Biochemist: The target is a BON domain-containing protein from a Gammaproteobacteria bacterium, possibly just one domain of it, and the binder is an antibody Fv.

Target: MVGSEGRTIGEYTDDRGIHTIVKVRLIKEASILARRINVDVHKGVVTLYGRVRSESERRRAKELVVTVKGVTTVEDRLLVRP

Starting binder: VH: QVQLTESGPGLVAPSQSLSITCTVSGFSDTFDDDHWVRQPPGKGLEWLVVIASDDDENYNSALKSRLSISKDNSKSQVFLKMNSLQTDDTAMYYCARDFSMEYWGQGTTLTVSS VL: DIELTQSPATLSVTPGDSVSLSCRASQSVNDFLHWYQQKSHESPRLLIKYASELVSGIPSRFSGSGSGTDFTLSINSVETEDFGMYFCQQSQKLPWTFGGGTKLEIK

In silico complex, binder last:
Amino acid sequence: MVGSEGRTIGEYTDDRGIHTIVKVRLIKEASILARRINVDVHKGVVTLYGRVRSESERRRAKELVVTVKGVTTVEDRLLVRP
Amino acid sequence: QVQLTESGPGLVAPSQSLSITCTVSGFSDTFDDDHWVRQPPGKGLEWLVVIASDDDENYNSALKSRLSISKDNSKSQVFLKMNSLQTDDTAMYYCARDFSMEYWGQGTTLTVSS
Amino acid sequence: DIELTQSPATLSVTPGDSVSLSCRASQSVNDFLHWYQQKSHESPRLLIKYASELVSGIPSRFSGSGSGTDFTLSINSVETEDFGMYFCQQSQKLPWTFGGGTKLEIK
């Protein structure tokens, strides 16, 4: 939904915008190997899947996503593979 | 180590605006969230708002119309502004850092009284 | 909003007793449930993060368990410095919410 309030589609709970913000956050985080993490977004539900190297990395990935504007739920499908 | 210190006006009249500053010092991780949390006298804790290091802001929806958060990274400061103060805004105000809020300031008291 | 219900509201014990404090969430918070201690006139102190991970510097007599909707903070052999308020807090879904607290007091 694009409102007359001056919001962009990416900023305004758009799944494509959420996906972009999530990917950027994961890429910028030094403790995360973002290329091994896949992100799907559907109606504000973010699914994380792929591989992380530790439980700490798994939790950090979820932390970075849960505070993104428009995210309603984070589905954690990550596998810990040291 | 991370240390947080809140400063604010203490006593404010109803209908006025509040500005509280959190000054953060010490080491920090690459990505930090900064939160404001309040506690009315003798009551529980109420989360108010978070600002992430990328400046994304998320507000408690019950208070969003009266709150704003901002930060000045060059001074390591985070600011909370609250408009249209009422007596039931009387509380201890804390800033906290990290996703799990591991680091807390000592708090600053706001009393809203005529 | 996710409501956290803590029980009991007050727990009166003698030092040396072992106790369990309950936190129940109105919907699943997975393991994003954290426990705080707050003594009189102090800021909250994080004890347990992610349901069961003991924070560095917290005594090993504290432990946490649970996932989903039912969580427990346990204190093995309560010491006099342990008396105070205990809050659970969830970080699964915004807005983040706290439980109403359990007061641990000397009997």

Where is the site?

Structural biologist: It spans two helices, with adjoining loop and strand residues. Target arginines and lysines, including R25, R59, K62 and K69, surround E63, V66 and T67. Numbering is sequential along each chain; antibody residues carry a chain label, and the others are the target's. Every structure and outcome here is computed, not measured.

Biochemist: How would heavy-chain N58E with light-chain K93S change the interaction?

Structural biologist: It would greatly weaken predicted binding. Heavy-chain N58 hydrogen-bonds to the T67 backbone, while light-chain K93 only grazes V66 and T72. The variant has no reliable pose, leaving the cause unclear.

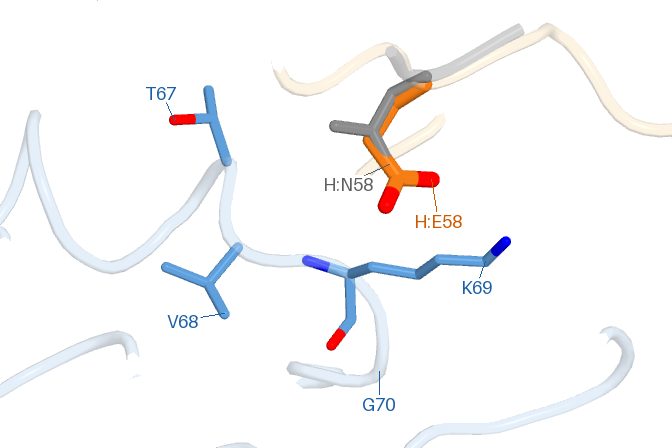
Heavy-chain N58E near T67 and K69, with the old side chain gray, the new one orange and target residues blue. In every panel, a dashed line is a polar contact in that particular model; only those that persist from model to model count as bonds in the text.

Biochemist: True or false: heavy-chain N58Q with light-chain E53Y and Q92N would boost affinity.

Structural biologist: False; predicted affinity stays about level. Heavy-chain Q58 trades the T67 bond for packing against K69. Light-chain Y53 replaces a salt bridge to R59 with a hydrogen bond and packing, and light-chain 92 remains peripheral. The exchanges may balance, and the starting design remains the running best.

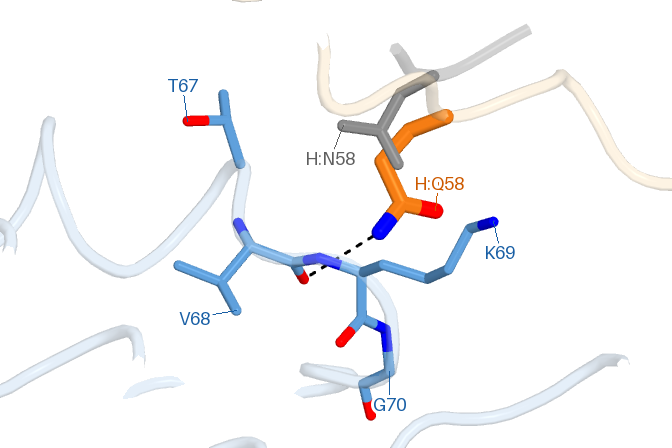
Heavy-chain N58Q near T67 and K69.

Biochemist: Do light-chain F32Y and E53A push affinity up or down?

Structural biologist: Down, in the prediction. Light-chain Y32 keeps phenylalanine's packing on K62 and adds R59, but alanine at light-chain 53 loses the R59 salt bridge. Unlike tyrosine, it offers nothing in return, which may explain the drop, although light-chain D31 picks up R59.

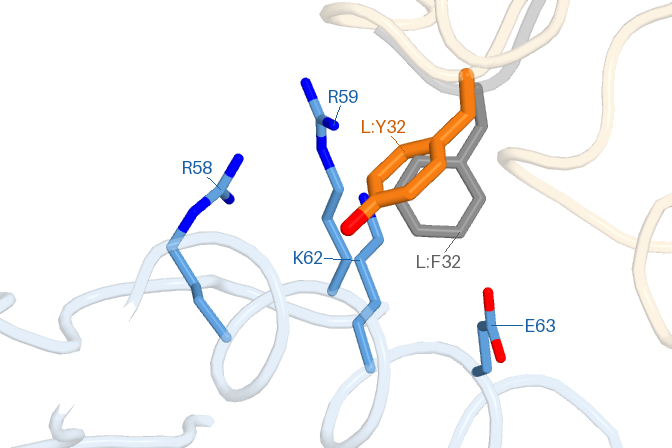
Light-chain F32Y near R59, K62 and E63.

Biochemist: Classify the effect of heavy-chain D33Y with light-chain F32K and K93T.

Structural biologist: Predicted binding is essentially unchanged. Where aspartate only brushes T67, heavy-chain Y33 packs against it and hydrogen-bonds to it and the E63 backbone. However, light-chain K32 puts a positive charge beside K62, and light-chain T93 has no lasting contact. Repulsion may cancel the gain.

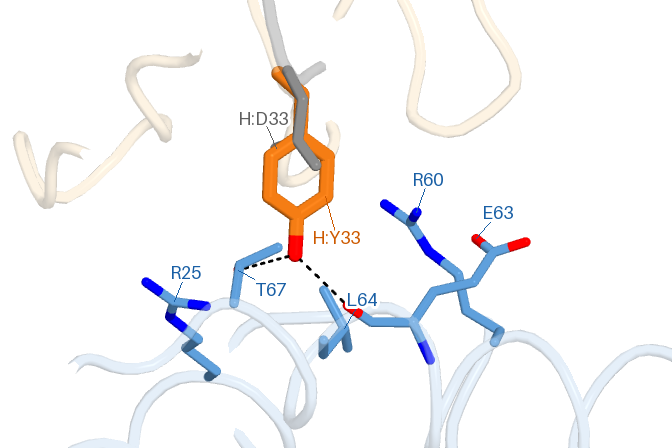
Heavy-chain D33Y near E63 and T67.

Biochemist: What would light-chain D31N and Y50L do?

Structural biologist: They would sharply weaken predicted binding, leaving no dependable pose. Asparagine lacks the charge for light-chain D31's salt bridge to R58. Leucine lacks the ring and hydroxyl with which light-chain Y50 lies against R59 and bonds to E63. Either loss could matter.

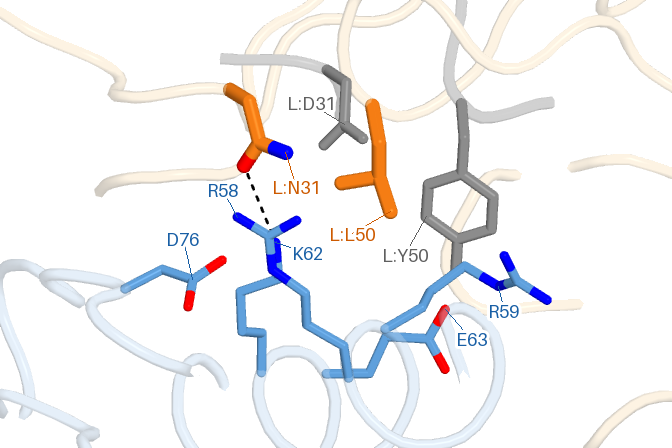
Light-chain Y50L and D31N near R58, R59 and E63.

Biochemist: True or false: heavy-chain D54T and E57D with light-chain F32D would raise affinity.

Structural biologist: False; predicted affinity falls. Heavy-chain D57, previously a marginal position, forms a salt bridge with K69, and light-chain D32 forms one with K62. But the aromatic packing on K62 goes, heavy-chain 54 exchanges its R25 salt bridge for a hydrogen bond and packing, and the pose shifts. New charge pairs apparently don't compensate.

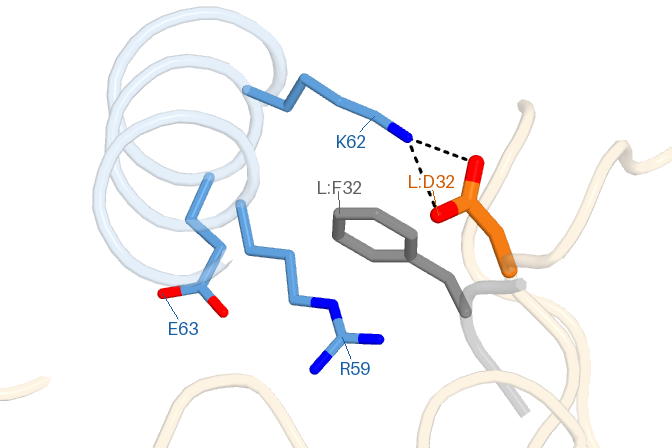
Light-chain F32D near R59, K62 and E63.

Biochemist: Which way do light-chain N30S, S91L and L94W move affinity?

Structural biologist: Far down, by prediction, with no trustworthy pose. The original residues make only glancing contacts: light-chain N30 with K62, and the other two around V66. Two bulkier side chains might crowd that surface, but this is an inference.

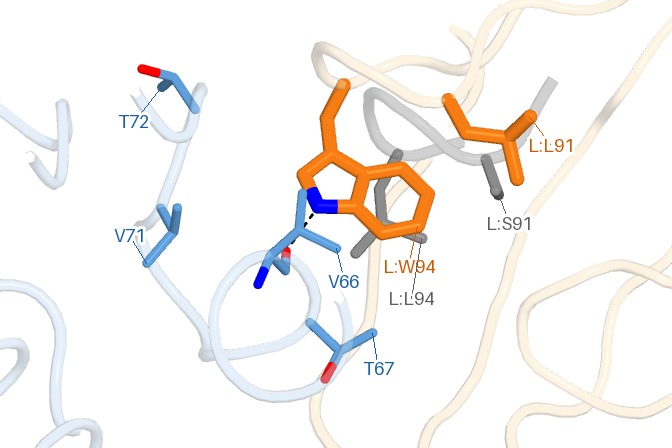
Light-chain L94W and S91L near V66 and T67.

Biochemist: How would you classify heavy-chain N58E with light-chain N30D?

Structural biologist: Predicted binding is decreased. Light-chain D30 turns a faint K62 contact into a salt bridge, while heavy-chain E58 leaves the T67 backbone for K69. Both designs with this glutamate fare worse, perhaps because it lacks the amide of asparagine and glutamine, though neither isolates it.

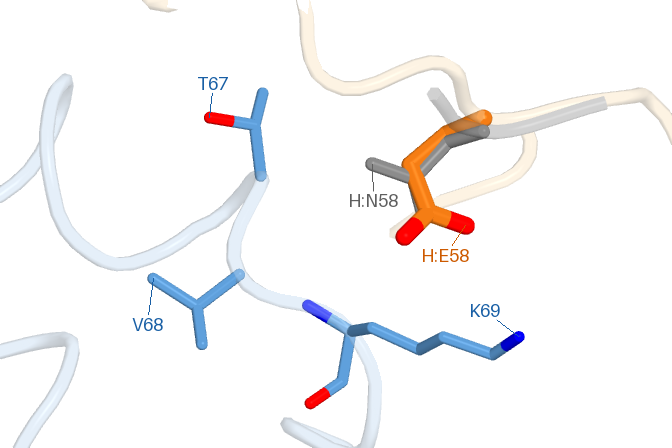
Heavy-chain N58E near T67, V68 and K69.

Biochemist: How would heavy-chain A52G and F99K with light-chain Y50I affect the interaction?

Structural biologist: They would weaken it greatly in the prediction, and the pose becomes uncertain. Heavy-chain A52 hardly reaches R25, but heavy-chain F99 rests on E63 and V66, and light-chain Y50 engages R59 and E63. Losing both rings plausibly undermines the central packing.

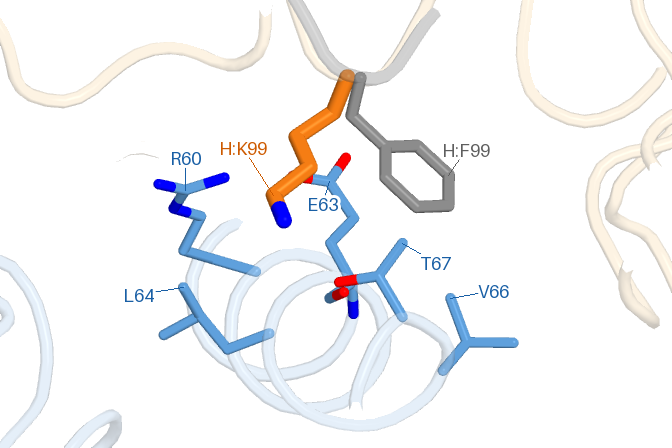
Heavy-chain F99K, laid onto the earlier design's pose, near E63, V66 and T67.

Biochemist: True or false: heavy-chain F99P with light-chain F32H would boost affinity.

Structural biologist: False; predicted affinity drops steeply, without a credible pose. Proline probably cannot cover E63 and V66 as phenylalanine does, and it constrains the loop. Histidine also offers K62 a smaller, more polar ring.

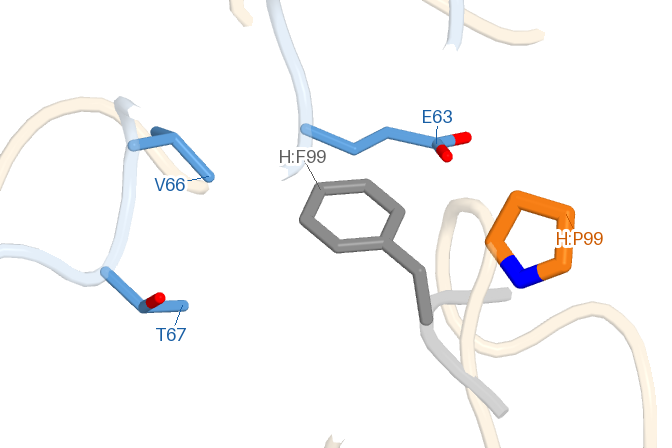
Heavy-chain F99P near E63, V66 and T67.

Biochemist: Up or down for heavy-chain F99K with light-chain D31W?

Structural biologist: Far down in predicted affinity, again with no settled pose. Tryptophan cannot keep the R58 salt bridge. Lysine might seem suited to E63, but it probably replaces the ring against hydrophobic V66 poorly.

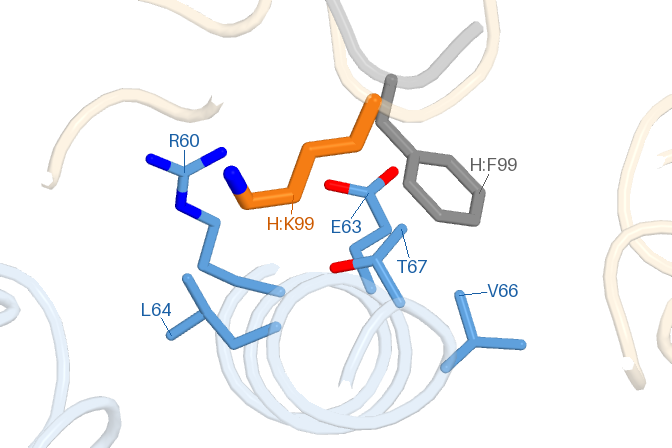
Heavy-chain F99K near E63, V66 and T67.

Biochemist: Classify heavy-chain D56G and F99V with light-chain S91A.

Structural biologist: Predicted binding is decreased, and the pose is unreliable. Glycine removes the side chain linking heavy-chain 56 to R25 and the K69 backbone, while light-chain S91 has little contact to lose. Valine keeps heavy-chain 99 hydrophobic but may be too short.

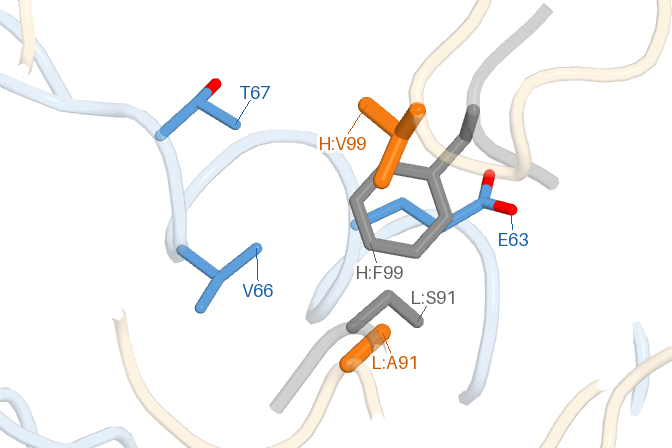
Heavy-chain F99V and light-chain S91A near E63, V66 and T67.

Biochemist: What would heavy-chain D56S with light-chain Q92E do?

Structural biologist: They would strengthen predicted binding, making this the running best. Heavy-chain S56 gives up the R25 salt bridge but hydrogen-bonds to the backbone of both T67 and K69; a small hydroxyl seems to suit that loop. Light-chain 92 goes from skimming V66 and V74 to a salt bridge with K62. Light-chain D31 and F32 also gain contacts with R59, so the credit cannot be divided.

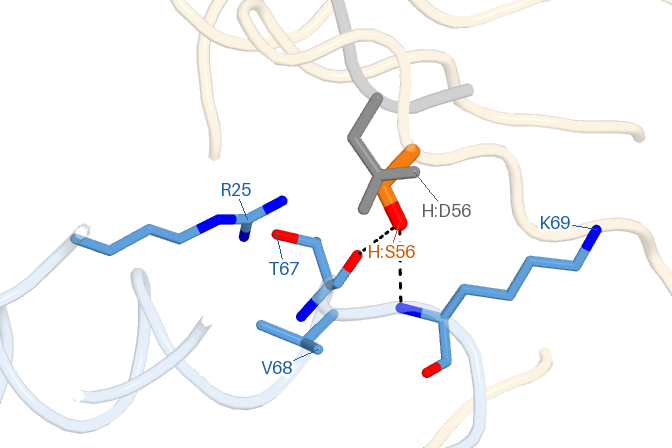
Heavy-chain D56S near R25, T67 and K69.

Biochemist: True or false: adding heavy-chain D33E with light-chain N30S and L94I would raise affinity.

Structural biologist: True, predicted affinity rises, and all three join the running best. Light-chain S30 hydrogen-bonds to K62, which asparagine only grazes. The other two positions still just brush T67 and V66. Elsewhere, light-chain D31 pairs with R58 and light-chain F32 reaches E63, while heavy-chain S56 loses its K69 bond. Light-chain N30S also appears in an earlier design that fares badly, so its companions evidently matter.

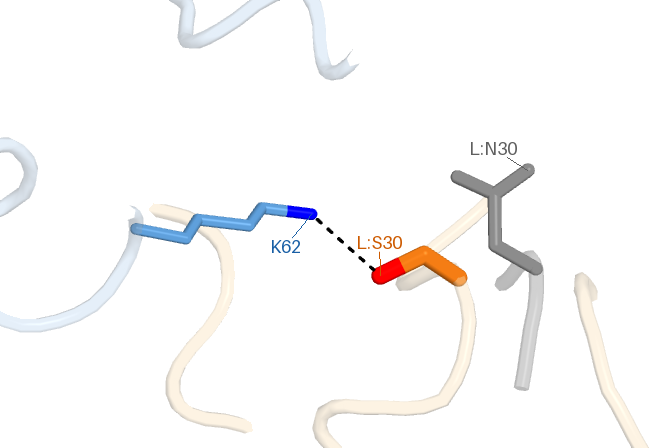
Light-chain N30S beside K62.

Biochemist: Do heavy-chain F31L and D54E with light-chain Y50P push affinity up or down?

Structural biologist: Far down, as modelled. Heavy-chain F31 packs against R25 and L64 and makes a backbone hydrogen bond to R60, while heavy-chain D54 pairs with R25. Neither replacement holds a steady contact, even though glutamate keeps the charge. Light-chain P50 loses the E63 bond and scarcely meets R59. New contacts elsewhere don't appear to make up for this.

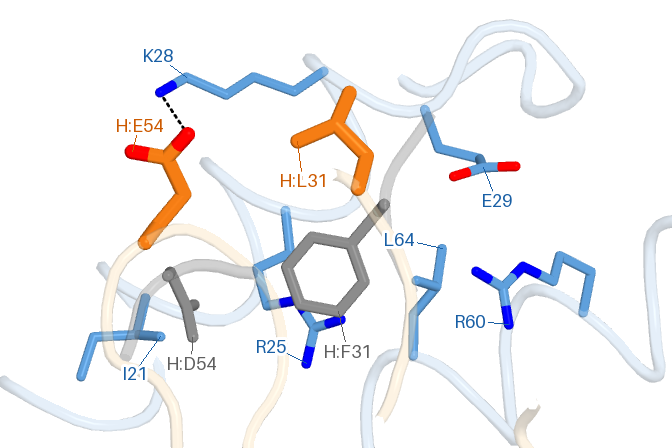
Heavy-chain F31L and D54E near R25, R60 and L64.

Biochemist: Classify light-chain E53D with W96F.

Structural biologist: Predicted binding is increased, giving a new running best. The shorter acid keeps the R59 salt bridge. Phenylalanine still packs on V66 but gives up tryptophan's contact with T67. Heavy-chain E33 now hydrogen-bonds to T67, and heavy-chain S56 regains the K69 backbone. Perhaps the smaller side chains let the heavy chain settle closer.

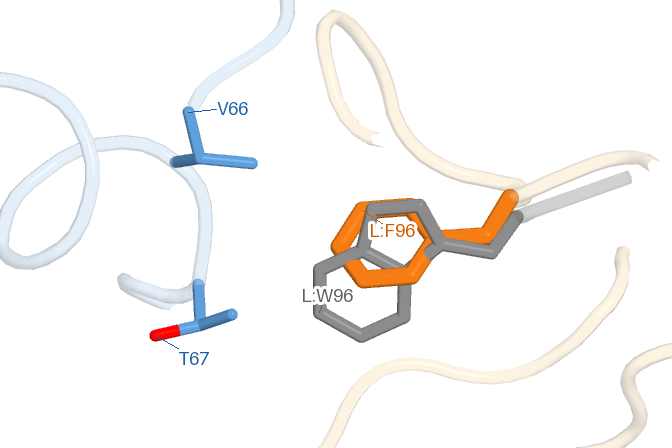
Light-chain W96F near V66 and T67.

Biochemist: How would heavy-chain E33D with light-chain F96D change things?

Structural biologist: They would weaken predicted binding greatly. Heavy-chain 33 loses its hydrogen bond and packing with T67, and light-chain D96 loses V66, a nonpolar surface ill suited to a charge. Heavy-chain S56 and F99 lose contacts too. Earlier running bests tolerate heavy-chain D33, so I suspect the missing ring more.

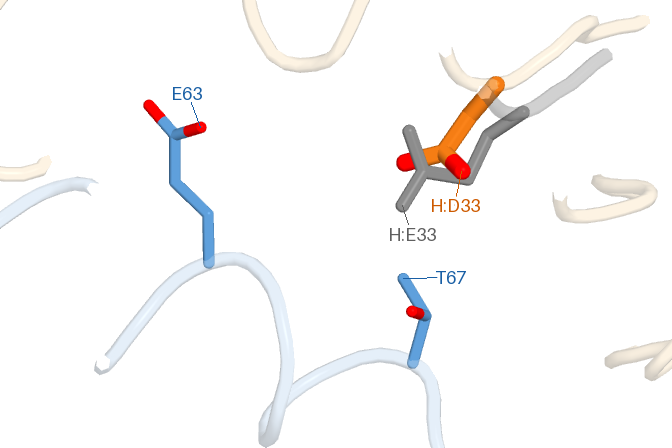
Heavy-chain E33D near E63 and T67.

Biochemist: True or false: heavy-chain F31Y and E57T would boost affinity.

Structural biologist: False; predicted affinity goes down. Tyrosine keeps L64 and hydrogen-bonds to R25, but loses phenylalanine's packing on R25 and the R60 bond. Heavy-chain 57 only grazes K69 either way, so the added hydroxyl on the ring is the likelier cause.

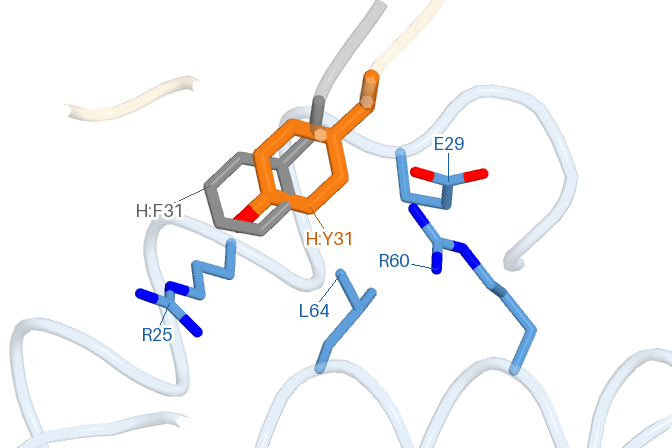
Heavy-chain F31Y near R25, R60 and L64.

Biochemist: Which design is best overall, and what does this target want?

Structural biologist: The best carries heavy-chain D33E and D56S with light-chain N30S, E53D, Q92E, L94I and W96F. Its predicted binding is far better than the starting design's, and its modelled interface is confident.

Final binder: VH: QVQLTESGPGLVAPSQSLSITCTVSGFSDTFDEDHWVRQPPGKGLEWLVVIASDDSENYNSALKSRLSISKDNSKSQVFLKMNSLQTDDTAMYYCARDFSMEYWGQGTTLTVSS VL: DIELTQSPATLSVTPGDSVSLSCRASQSVSDFLHWYQQKSHESPRLLIKYASDLVSGIPSRFSGSGSGTDFTLSINSVETEDFGMYFCQQSEKIPFTFGGGTKLEIK

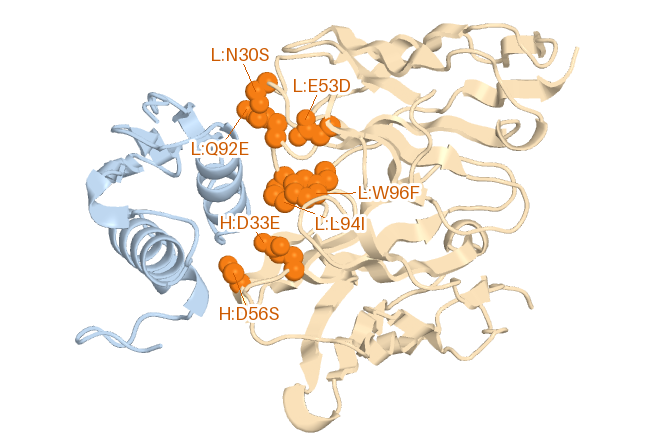
The whole final complex, target pale blue and binder pale orange, with side chains that differ from the start as orange spheres.

Structural biologist: The predictions favor aromatic packing: heavy-chain F99 and light-chain F96 over V66, heavy-chain F31 against R25 and L64, and light-chain F32 and Y50 along R59 and E63. Around those rings, they favor acids facing basic residues: heavy-chain D54 at R25, light-chain D31 and D53 at R59, and light-chain E92 at K62. Polar side chains complete the fit, with heavy-chain E33, S56 and N58 bonding to the loop from T67 to K69, and light-chain S30 to K62.

They disfavor replacing those rings with small or charged residues, adding bulk at light-chain 91 and 94, and putting glutamate at heavy-chain 58. An extra salt bridge does not guarantee a predicted gain, and because these edits all come in groups, each single-position preference remains an inference.